# Nanobody substitutions against 6-carboxy-5,6,7,8-tetrahydropterin synthase

Target, bacterial 6-carboxy-5,6,7,8-tetrahydropterin synthase: MILVRKYSFQAARKLTKIAPDHICANLHGHTFHITIRIEGPINKKNDFVMDFYDIDKIFNKSVFNLLDHKYLNDIKGLESPTTENLAKWIWNKLVKKLPILKEVNVFENDVYGCVYKGD

Starting nanobody (numbered sequentially, not by an antibody scheme): EVQLVESGGGLVQPGGSLRLSCTTSTSISSLLAVGWYRQAPGKQRELVASINFIGLPYYADSMKGRFTISRDNARNTVFLEMNNLTTEDTAVYYCNAELASSSGTLNEYWGQGTQVTVSS

The predicted pose of the binder on its target:
């Protein structure tokens, strides 16, 4: 059974390894849309795969509280805060606390984004 | 603020077993995660296993089911049971804990380490 949980946060960033005249080379704000996918059996005691309250506690304390309303470039590991690096950073913050994590999706202000499944 | 004391390391022959203990100064259920890292000479510290605040374990892929992490909340103790040990498991093993602060920071705490040596 796969659980899907969606989050969003707002943060500022600039991309530092692209052409200086590219629009993203300037400081800009985004709403980042995060989807996580968790896979496991239904627990026979409560009929859940995992309680969403516990998933939210892990995500909020490991990811949301560190990123929301922040400048991403100042965060260790996000000095080059591409969608790809953000997805990896989020995965690495979650996986040891959320062992049934299978996927992290990061979408920006349009319909495209990044999907990371660990390496 | 969180103190971690490891024990149970030592010398063991290949194929043998050891049980490491980590006692925490704070209730384990108040910690976001408690886990074990190891560092062999000349290598970087690597995650071995972790157990979160609700008792879900995580294992690094290289452990291949030989190691089991567990906890005793009443004794504020996390265990690493290591079976079928090889010389490649020789390292200093460190306990690690994560505590989310009320200010929104995520703090890490480390023990002093316990030596595990696998040799004939």
């Amino acid at each position: 059974m796969i659980l899907v949980r969606k989050y969003s946060f707002q943060a500022a960033r600039k991309l530092t390894k692209i052409a200086p005249d590219h629009i993203c080379a300037n400081l800009h704000g985004h709403t980042f849309h995060i989807t996580i996918r968790i896979e496991g059996p239904i627990n026979k005691k409560n009929d859940f795969v995992m309680d969403f309250y516990d998933i939210d506690k892990i995500f909020n304390k490991s990811v949301f509280n560190l990123l929301d309303h922040k400048y991403l470039n100042d965060i260790k590991g996000l000095e080059s805060p591409t969608t790809e690096n953000l997805a990896k950073w989020i995965w690495n913050k979650l996986v040891k606390k959320l062992p049934i994590l299978k996927e992290v999706n990061v979408f920006e202000n349009d319909v495209y984004g990044c999907v990371y499944k660990g390496d | 603020e969180v103190q971690l004391v490891e024990s149970g390391g030592g010398l063991v022959q290949p194929g043998g077993s050891l049980r490491l203990s980590c006692t925490t100064s704070t209730s384990i259920s108040s910690l976001l995660a408690v886990g074990w890292y190891r560092q062999a000479p000349g290598k970087q510290r690597e995650l071995v296993a972790s157990i979160n605040f609700i008792g879900l374990p995580y294992y690094a892929d290289s452990m291949k089911g030989r190691f089991t992490i567990s906890r005793d909340n009443a004794r504020n103790t996390v265990f690493l049971e290591m079976n079928n040990l090889t010389t490649e498991d020789t390292a200093v093993y460190y306990c690690n804990a994560e505590l989310a602060s009320s200010s929104g920071t995520l703090n890490e705490y480390w023990g002093q380490g316990t030596q595990v040596t696998v040799s004939s």

Every structure and binding outcome described here was predicted by computer, and none was measured.

1. I54F and L56N changed the binder's CDR2, where Ile54 lay against target Asp54 and Leu56 against target Met50 and Pro99. The design was predicted to fall far below the starting nanobody, which remained the running best. No reliable binding pose emerged. A polar asparagine may have suited the nonpolar patch poorly, or the phenyl ring may have been too large.

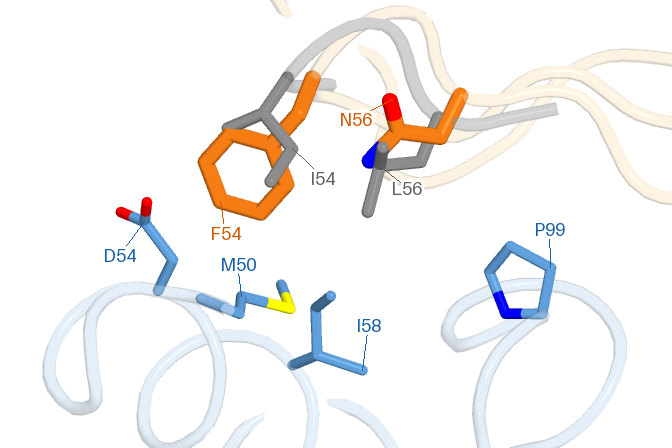
I54F and L56N near target Met50, Asp54, Ile58 and Pro99, with old side chains gray, new ones orange and target residues blue. Here and below, any dashes link polar atoms that lie close in one sampled model; only those that persist from model to model count as bonds in the text.

2. L32P, S50G and N52K replaced residues facing target lysines: Leu32 touched Lys61 and Lys97, Ser50 touched Lys96, and Asn52 hydrogen-bonded to the Lys97 backbone. The set was very unfavorable for predicted binding, and the binder's placement became uncertain. Charge repulsion from Lys52, or backbone changes from proline and glycine, could have been responsible.

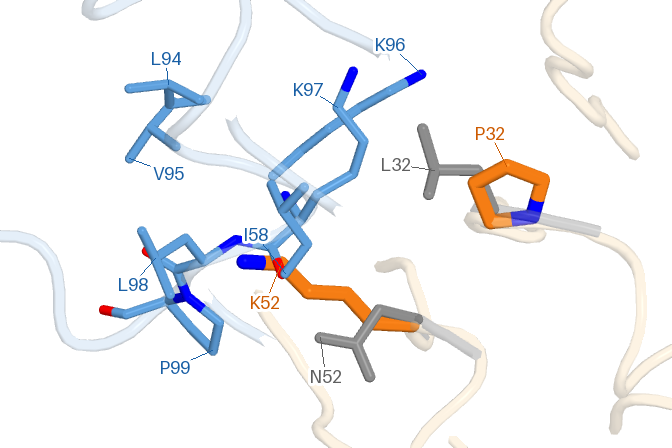
N52K and L32P, overlaid on the earlier pose, near target Ile58, Lys96 and Lys97.

3. N52T and P57T altered the asparagine bonded to the backbone of target Lys97 and a proline that grazed target Pro99. With them, the modelled hold loosened greatly, leaving no dependable pose. The shorter Thr52 might have missed the backbone, while losing proline might have made CDR2 more flexible.

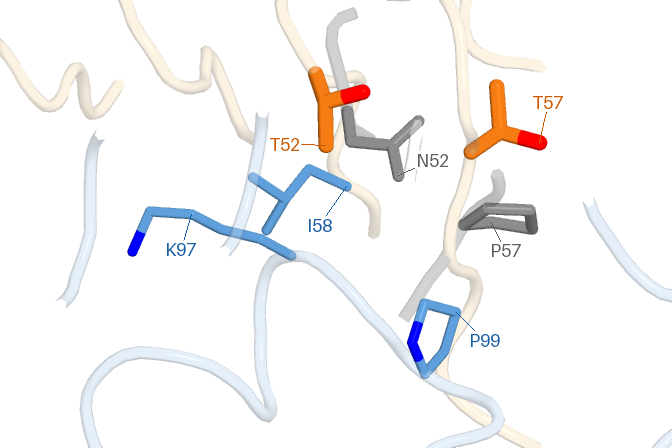
N52T and P57T near target Ile58, Lys97 and Pro99.

4. L32F, N96M and A100Q enlarged Leu32 and Ala100, both against target Lys61, and replaced Asn96, which hydrogen-bonded to target Lys96. In the predictions this design greatly underperformed the running best. Its geometry was unresolved, so crowding near Lys61 and the loss of a polar partner for Lys96 were only possible explanations.

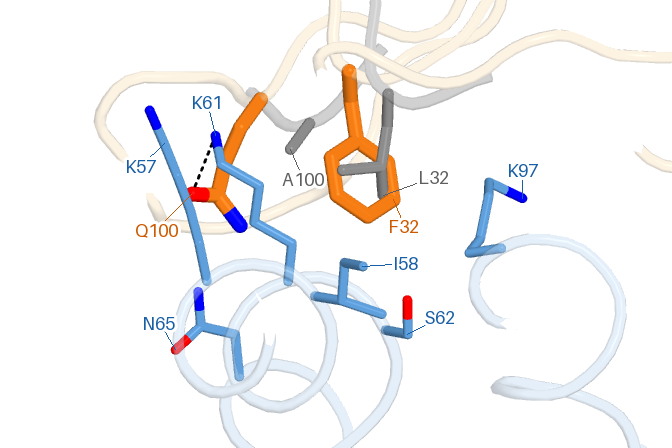
L32F and A100Q near target Ile58, Lys61, Ser62 and Lys97.

5. S50R changed only the small CDR2 residue beside target Lys96. It was highly unfavorable for computed binding and gave no convincing complex. A long, positively charged side chain probably met both crowding and repulsion next to that lysine.

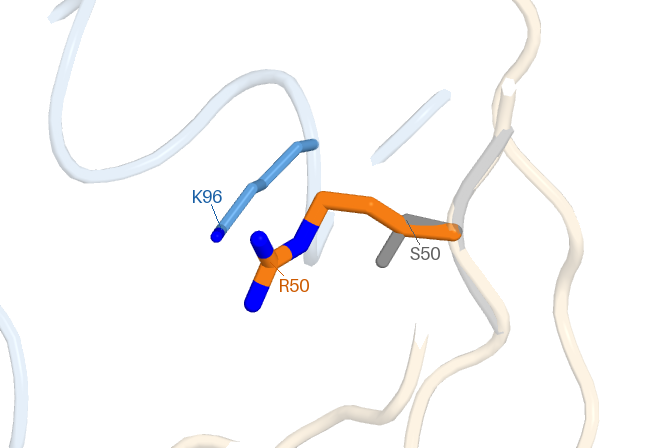
S50R, overlaid on the earlier pose, beside target Lys96.

6. L56M exchanged the leucine resting on target Met50 and Pro99. The predicted hold tightened, and this design became the running best. Met56 kept both contacts and also reached target Ile100. Its flexible, unbranched chain probably fitted these nonpolar loop residues more fully than leucine had.

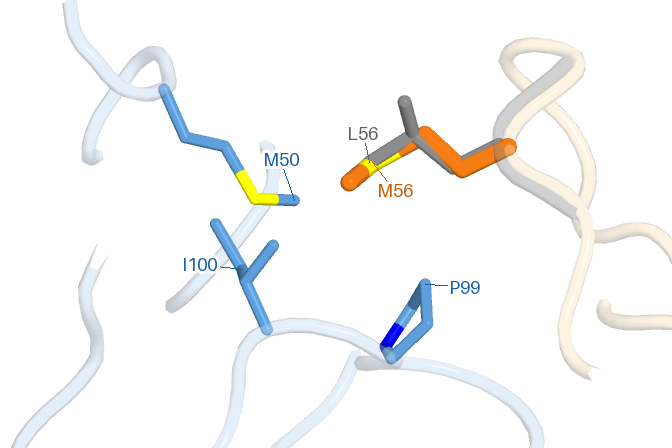
L56M with target Met50, Pro99 and Ile100.

7. S102E placed an acid at a CDR3 position with no persistent target contact. The design roughly matched the running best in predicted binding and was not kept. Glu102 found no steady partner either, suggesting that extra negative charge did little unless it reached a target lysine.

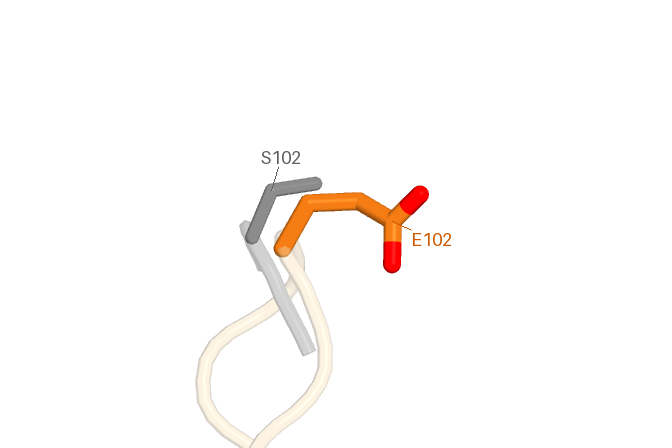
S102E, with no target residue near enough to be drawn.

8. P57L, Y58H and L106F replaced Tyr58, which lay across target Val95, Lys96 and Pro99, and two lightly engaged residues, Pro57 near target Pro99 and Leu106 near target Leu66. The set was unfavorable for modelled binding. Phe106 settled against Leu66 and Leu57 still grazed Pro99, but His58 retained only Pro99. Among other shifts, binder Leu47 left target Lys96. Reduced coverage of that lysine plausibly outweighed the gains.

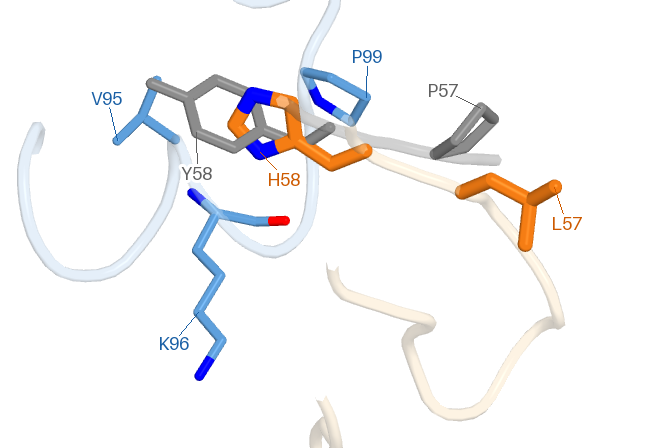
Y58H and P57L with target Val95, Lys96 and Pro99.

9. I54N put an amide in place of the isoleucine lying against target Asp54. The computed hold loosened, even though Asn54 formed a hydrogen bond with that aspartate. The bond may not have repaid the cost of displacing water and giving up the isoleucine's packing.

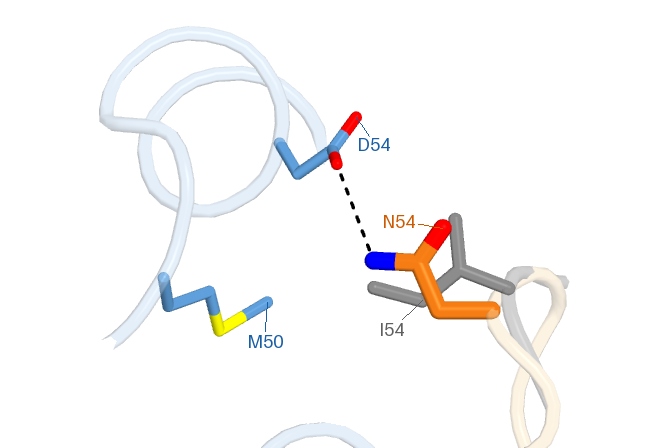
I54N with target Met50 and Asp54.

10. S50N, I54V and L106Y changed Ser50, which in the running best hydrogen-bonded to the backbone of target Lys96, along with Ile54 on target Asp54 and Leu106, which skimmed target Lys61, Ser62, Leu66 and Lys97. The design was predicted to trail the running best by a wide margin, and it could not be placed reliably. Added bulk at binder position 50 or 106 was a possible cause.

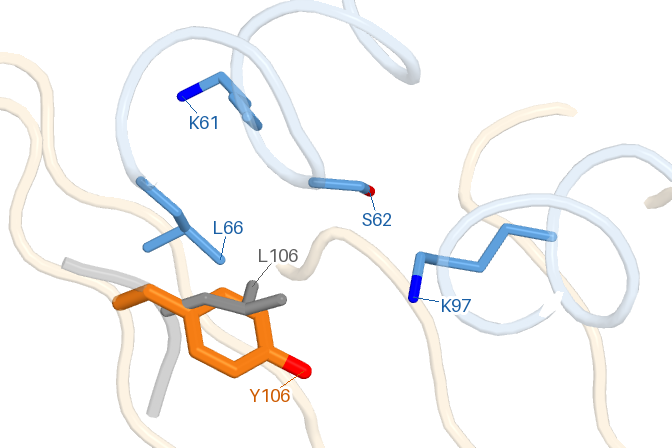
L106Y near target Lys61, Ser62, Leu66 and Lys97.

11. F53L, M56I and Y58V reshaped the large CDR2 side chains. Phe53 had covered target Asp54, Lys57 and Ile58; Met56, the patch around target Pro99; and Tyr58, target Val95, Lys96 and Pro99. The combination was strongly unfavorable for predicted binding, with no settled pose. All the replacements were hydrophobic, so size and shape probably mattered as well as nonpolar character.

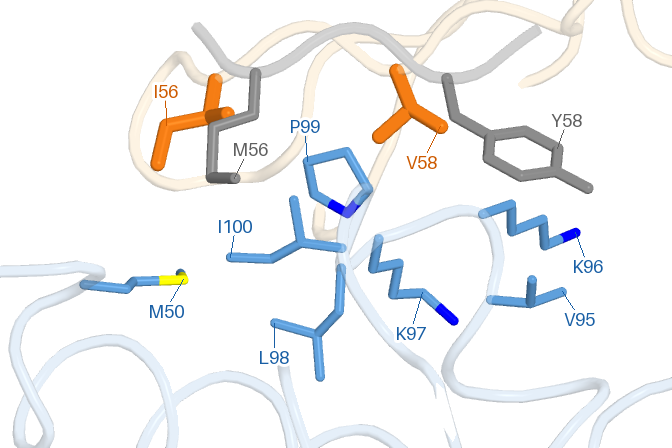
Y58V and M56I near target Met50, Val95, Lys96, Pro99 and Ile100.

12. N52R and Y58R put arginines where Asn52 bonded to the backbone of target Lys97 and Tyr58 leaned on target Lys96. The expected hold loosened sharply, and no trustworthy arrangement was found. As with S50R, positive charge probably sat badly beside this lysine pair, although losing the original contacts could also have explained it.

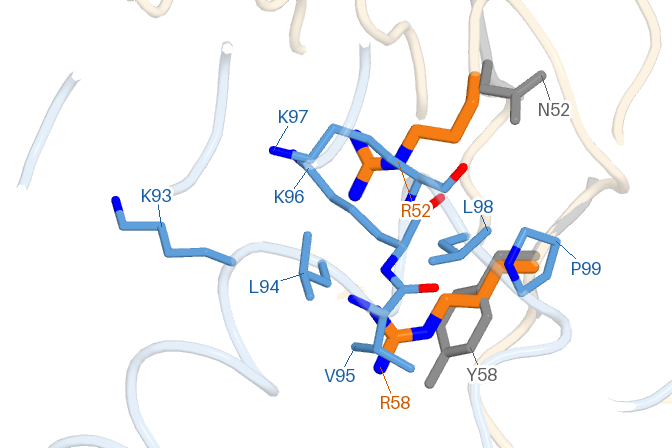
N52R and Y58R, overlaid on the earlier pose, near target Val95, Lys96, Lys97 and Pro99.

13. P57I and E108L replaced Pro57, which brushed target Pro99, and Glu108, which by then only brushed target Lys96. The design was computed to fall far short of the running best. Ile57 kept its faint contact, while Leu108 had no lasting one. These small changes did not explain so large a drop; altered loop shape or weaker attraction to the lysines may have contributed.

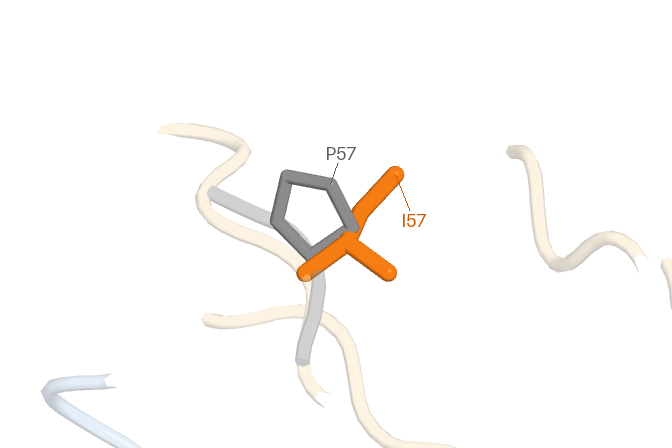
P57I, with no target residue within drawing range.

14. Y58S, N96A and L106I removed the ring over target Val95, Lys96 and Pro99, removed an amide bonded to Lys96, and changed the branching of a side chain near target Leu66. The set was very unfavorable for modelled binding, and the pose was indeterminate. Stripping partners from Lys96 seemed the likeliest cause, though no substitution was tested alone.

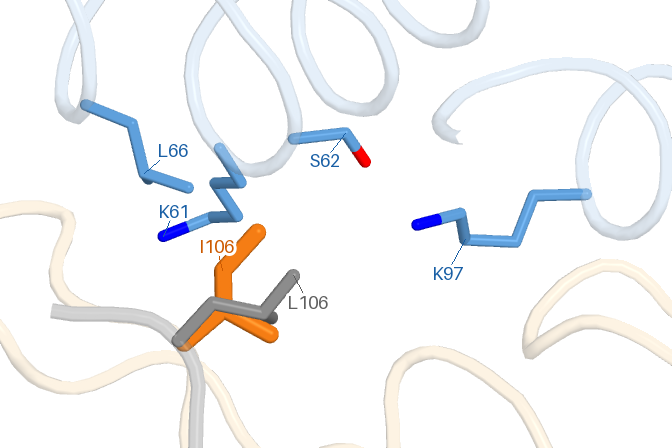
L106I, overlaid on the earlier pose, near target Lys61, Ser62, Leu66 and Lys97.

15. L32Y, I54T and A100L changed Leu32 on target Lys61 and Lys97, Ile54 on target Asp54, and Ala100 on Lys61. The predicted hold became much looser. The new residues kept those partners, Tyr32 added target Lys57, and the backbone of binder Gly104 bonded to Lys61. However, binder Tyr37 lost its hydrogen bond to target Lys96, and binder Ser50 and Asn52 lost packing against Lys96 and Lys97, respectively. The bulkier side chains may have levered the binder away from that pair.

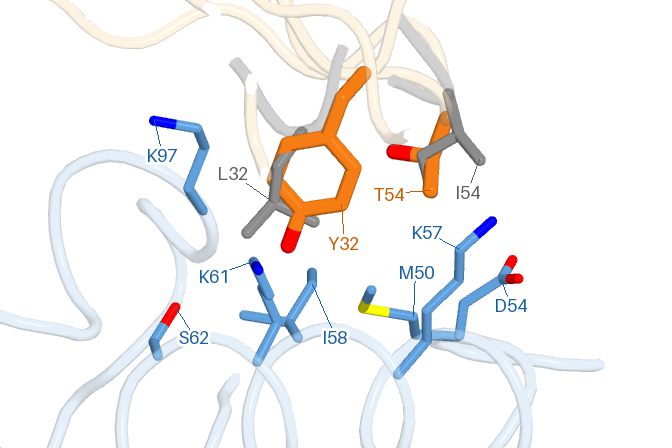
L32Y and I54T with target Asp54, Lys57, Lys61 and Lys97.

16. A100G, S102E and L106E changed CDR3, where Ala100 touched target Lys61, Ser102 had no regular partner and Leu106 skimmed the surface around target Leu66. The design was predicted to outperform the running best and replaced it. Glu102 formed a salt bridge with Lys61, and Glu106 formed one with target Lys93 while resting on Leu66. Gly100 hardly touched Lys61, but the backbone of binder Ser101 now hydrogen-bonded to the Lys61 backbone and to target Asn65. Since S102E alone had been neutral, its partners probably repositioned the loop, perhaps because glycine allowed a closer approach.

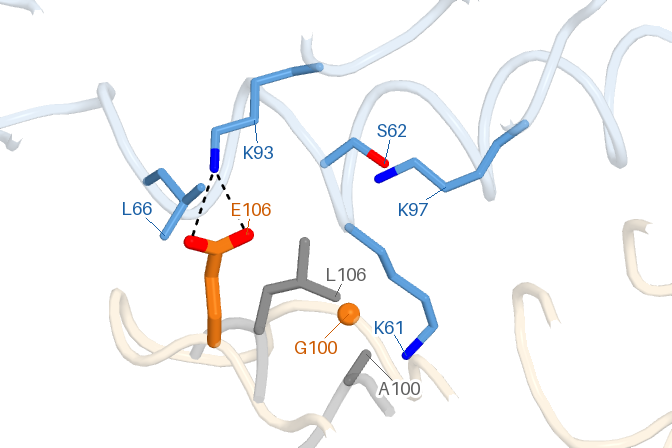
L106E and A100G with target Lys61, Leu66 and Lys93.

17. A33L and S50A changed Ala33 in CDR1, which touched target Lys97, and Ser50, now only marginally in contact with target Lys96. The pair was favorable for predicted binding and was carried into the running best. Leu33 lay against both lysines, whereas Ala50 made no consistent contact. Binder Ile54 lost its packing against target Met50, as did binder Glu98 against Lys97. Leucine probably covered the hydrocarbon stems of the lysines better, though its effect was not separated from that of S50A.

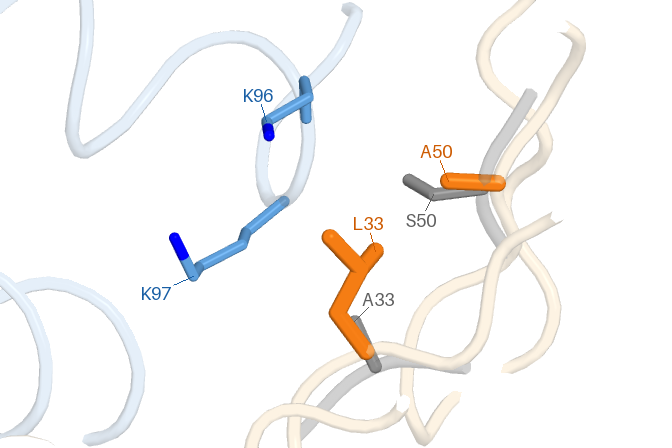
A33L and S50A with target Lys96 and Lys97.

18. L32Y, L33I and E102Q changed Leu32 on target Ile58, Lys61 and Lys97, Leu33 on target Lys96 and Lys97, and the glutamate paired with Lys61. With them, the modelled hold weakened greatly. Ile33 kept its contacts, and Tyr32 added hydrogen bonds to target Ser62 and the Ile58 backbone. Gln102, however, only grazed Lys61, and binder Asn52 lost its packing against Lys97, as in the earlier design containing L32Y. The missing salt bridge and the tyrosine's bulk were both plausible causes.

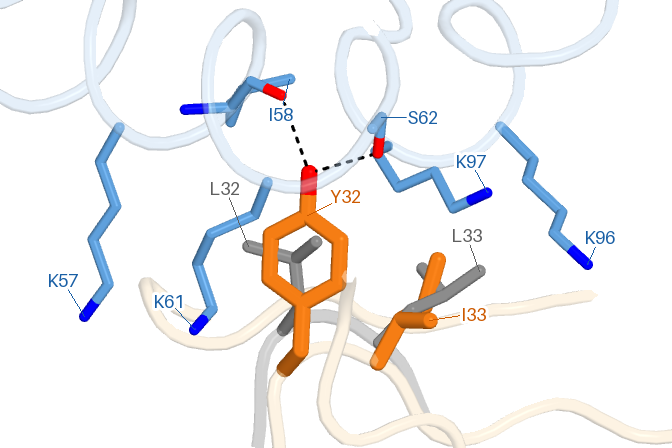
L32Y and L33I with target Ile58, Lys61, Ser62, Lys96 and Lys97.

19. G100V added a branched side chain where glycine had scarcely met target Lys61. The design underperformed the running best in the predictions. Val100 packed against Lys61, but binder Ser101 lost its backbone hydrogen bonds to target Lys61 and Asn65 and its contact with target Leu66. This supported the inference that glycine let the CDR3 backbone lie close to the target helix.

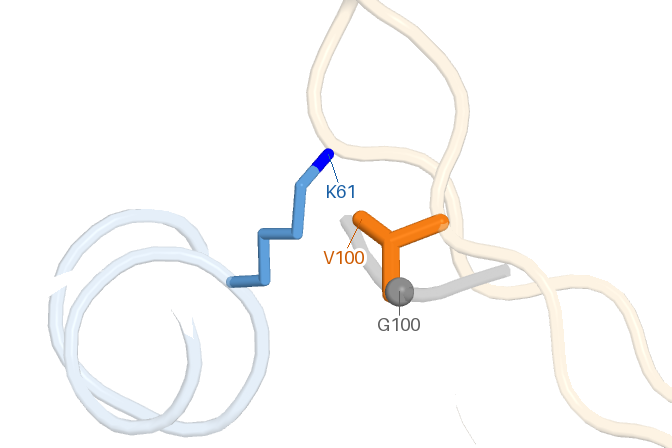
G100V beside target Lys61.

The overall best was design 17, which carried A33L, S50A, L56M, A100G, S102E and L106E. It was predicted to bind far better than the starting nanobody, and its interface was modelled with confidence.

Final sequence: EVQLVESGGGLVQPGGSLRLSCTTSTSISSLLLVGWYRQAPGKQRELVAAINFIGMPYYADSMKGRFTISRDNARNTVFLEMNNLTTEDTAVYYCNAELGSESGTENEYWGQGTQVTVSS

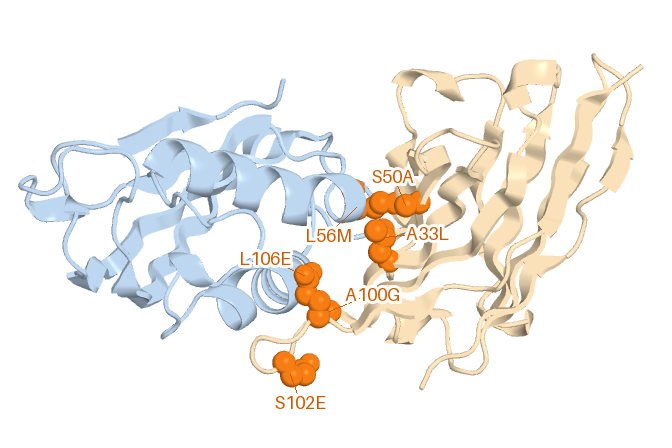
The final complex, with the target pale blue, the binder pale orange and side chains that differ from the start as orange spheres.

The predictions favored a binder that enclosed target Lys96 and Lys97. Binder Leu32, Leu33, Leu47 and Tyr58 supplied packing, Glu98 paired with both charges, Tyr37 hydrogen-bonded to Lys96, and Asn52 bonded to the Lys97 backbone. Nearby, binder position 50 appeared to need a small residue such as alanine or serine.

In CDR2 they favored substantial hydrophobic side chains: Phe53 and Ile54 against the target helix around Asp54, and a flexible Met56 against target Met50, Pro99 and Ile100. In CDR3 they favored glycine at 100, backbone hydrogen bonds from Ser101 and Gly104 to the helix bearing target Lys61 and Asn65, and glutamates at 102 and 106 placed to reach target Lys61 and Lys93.

The clearest things to avoid, each tested alone, were arginine at binder position 50, asparagine at 54 and valine at 100. Combined substitutions also argued, less directly, against positive charge at 52, aromatic bulk at 32, and replacing Pro57, Tyr58 or Asn96. New hydrogen bonds did not improve predicted binding in designs that gave up a salt bridge or the packing of Ile54.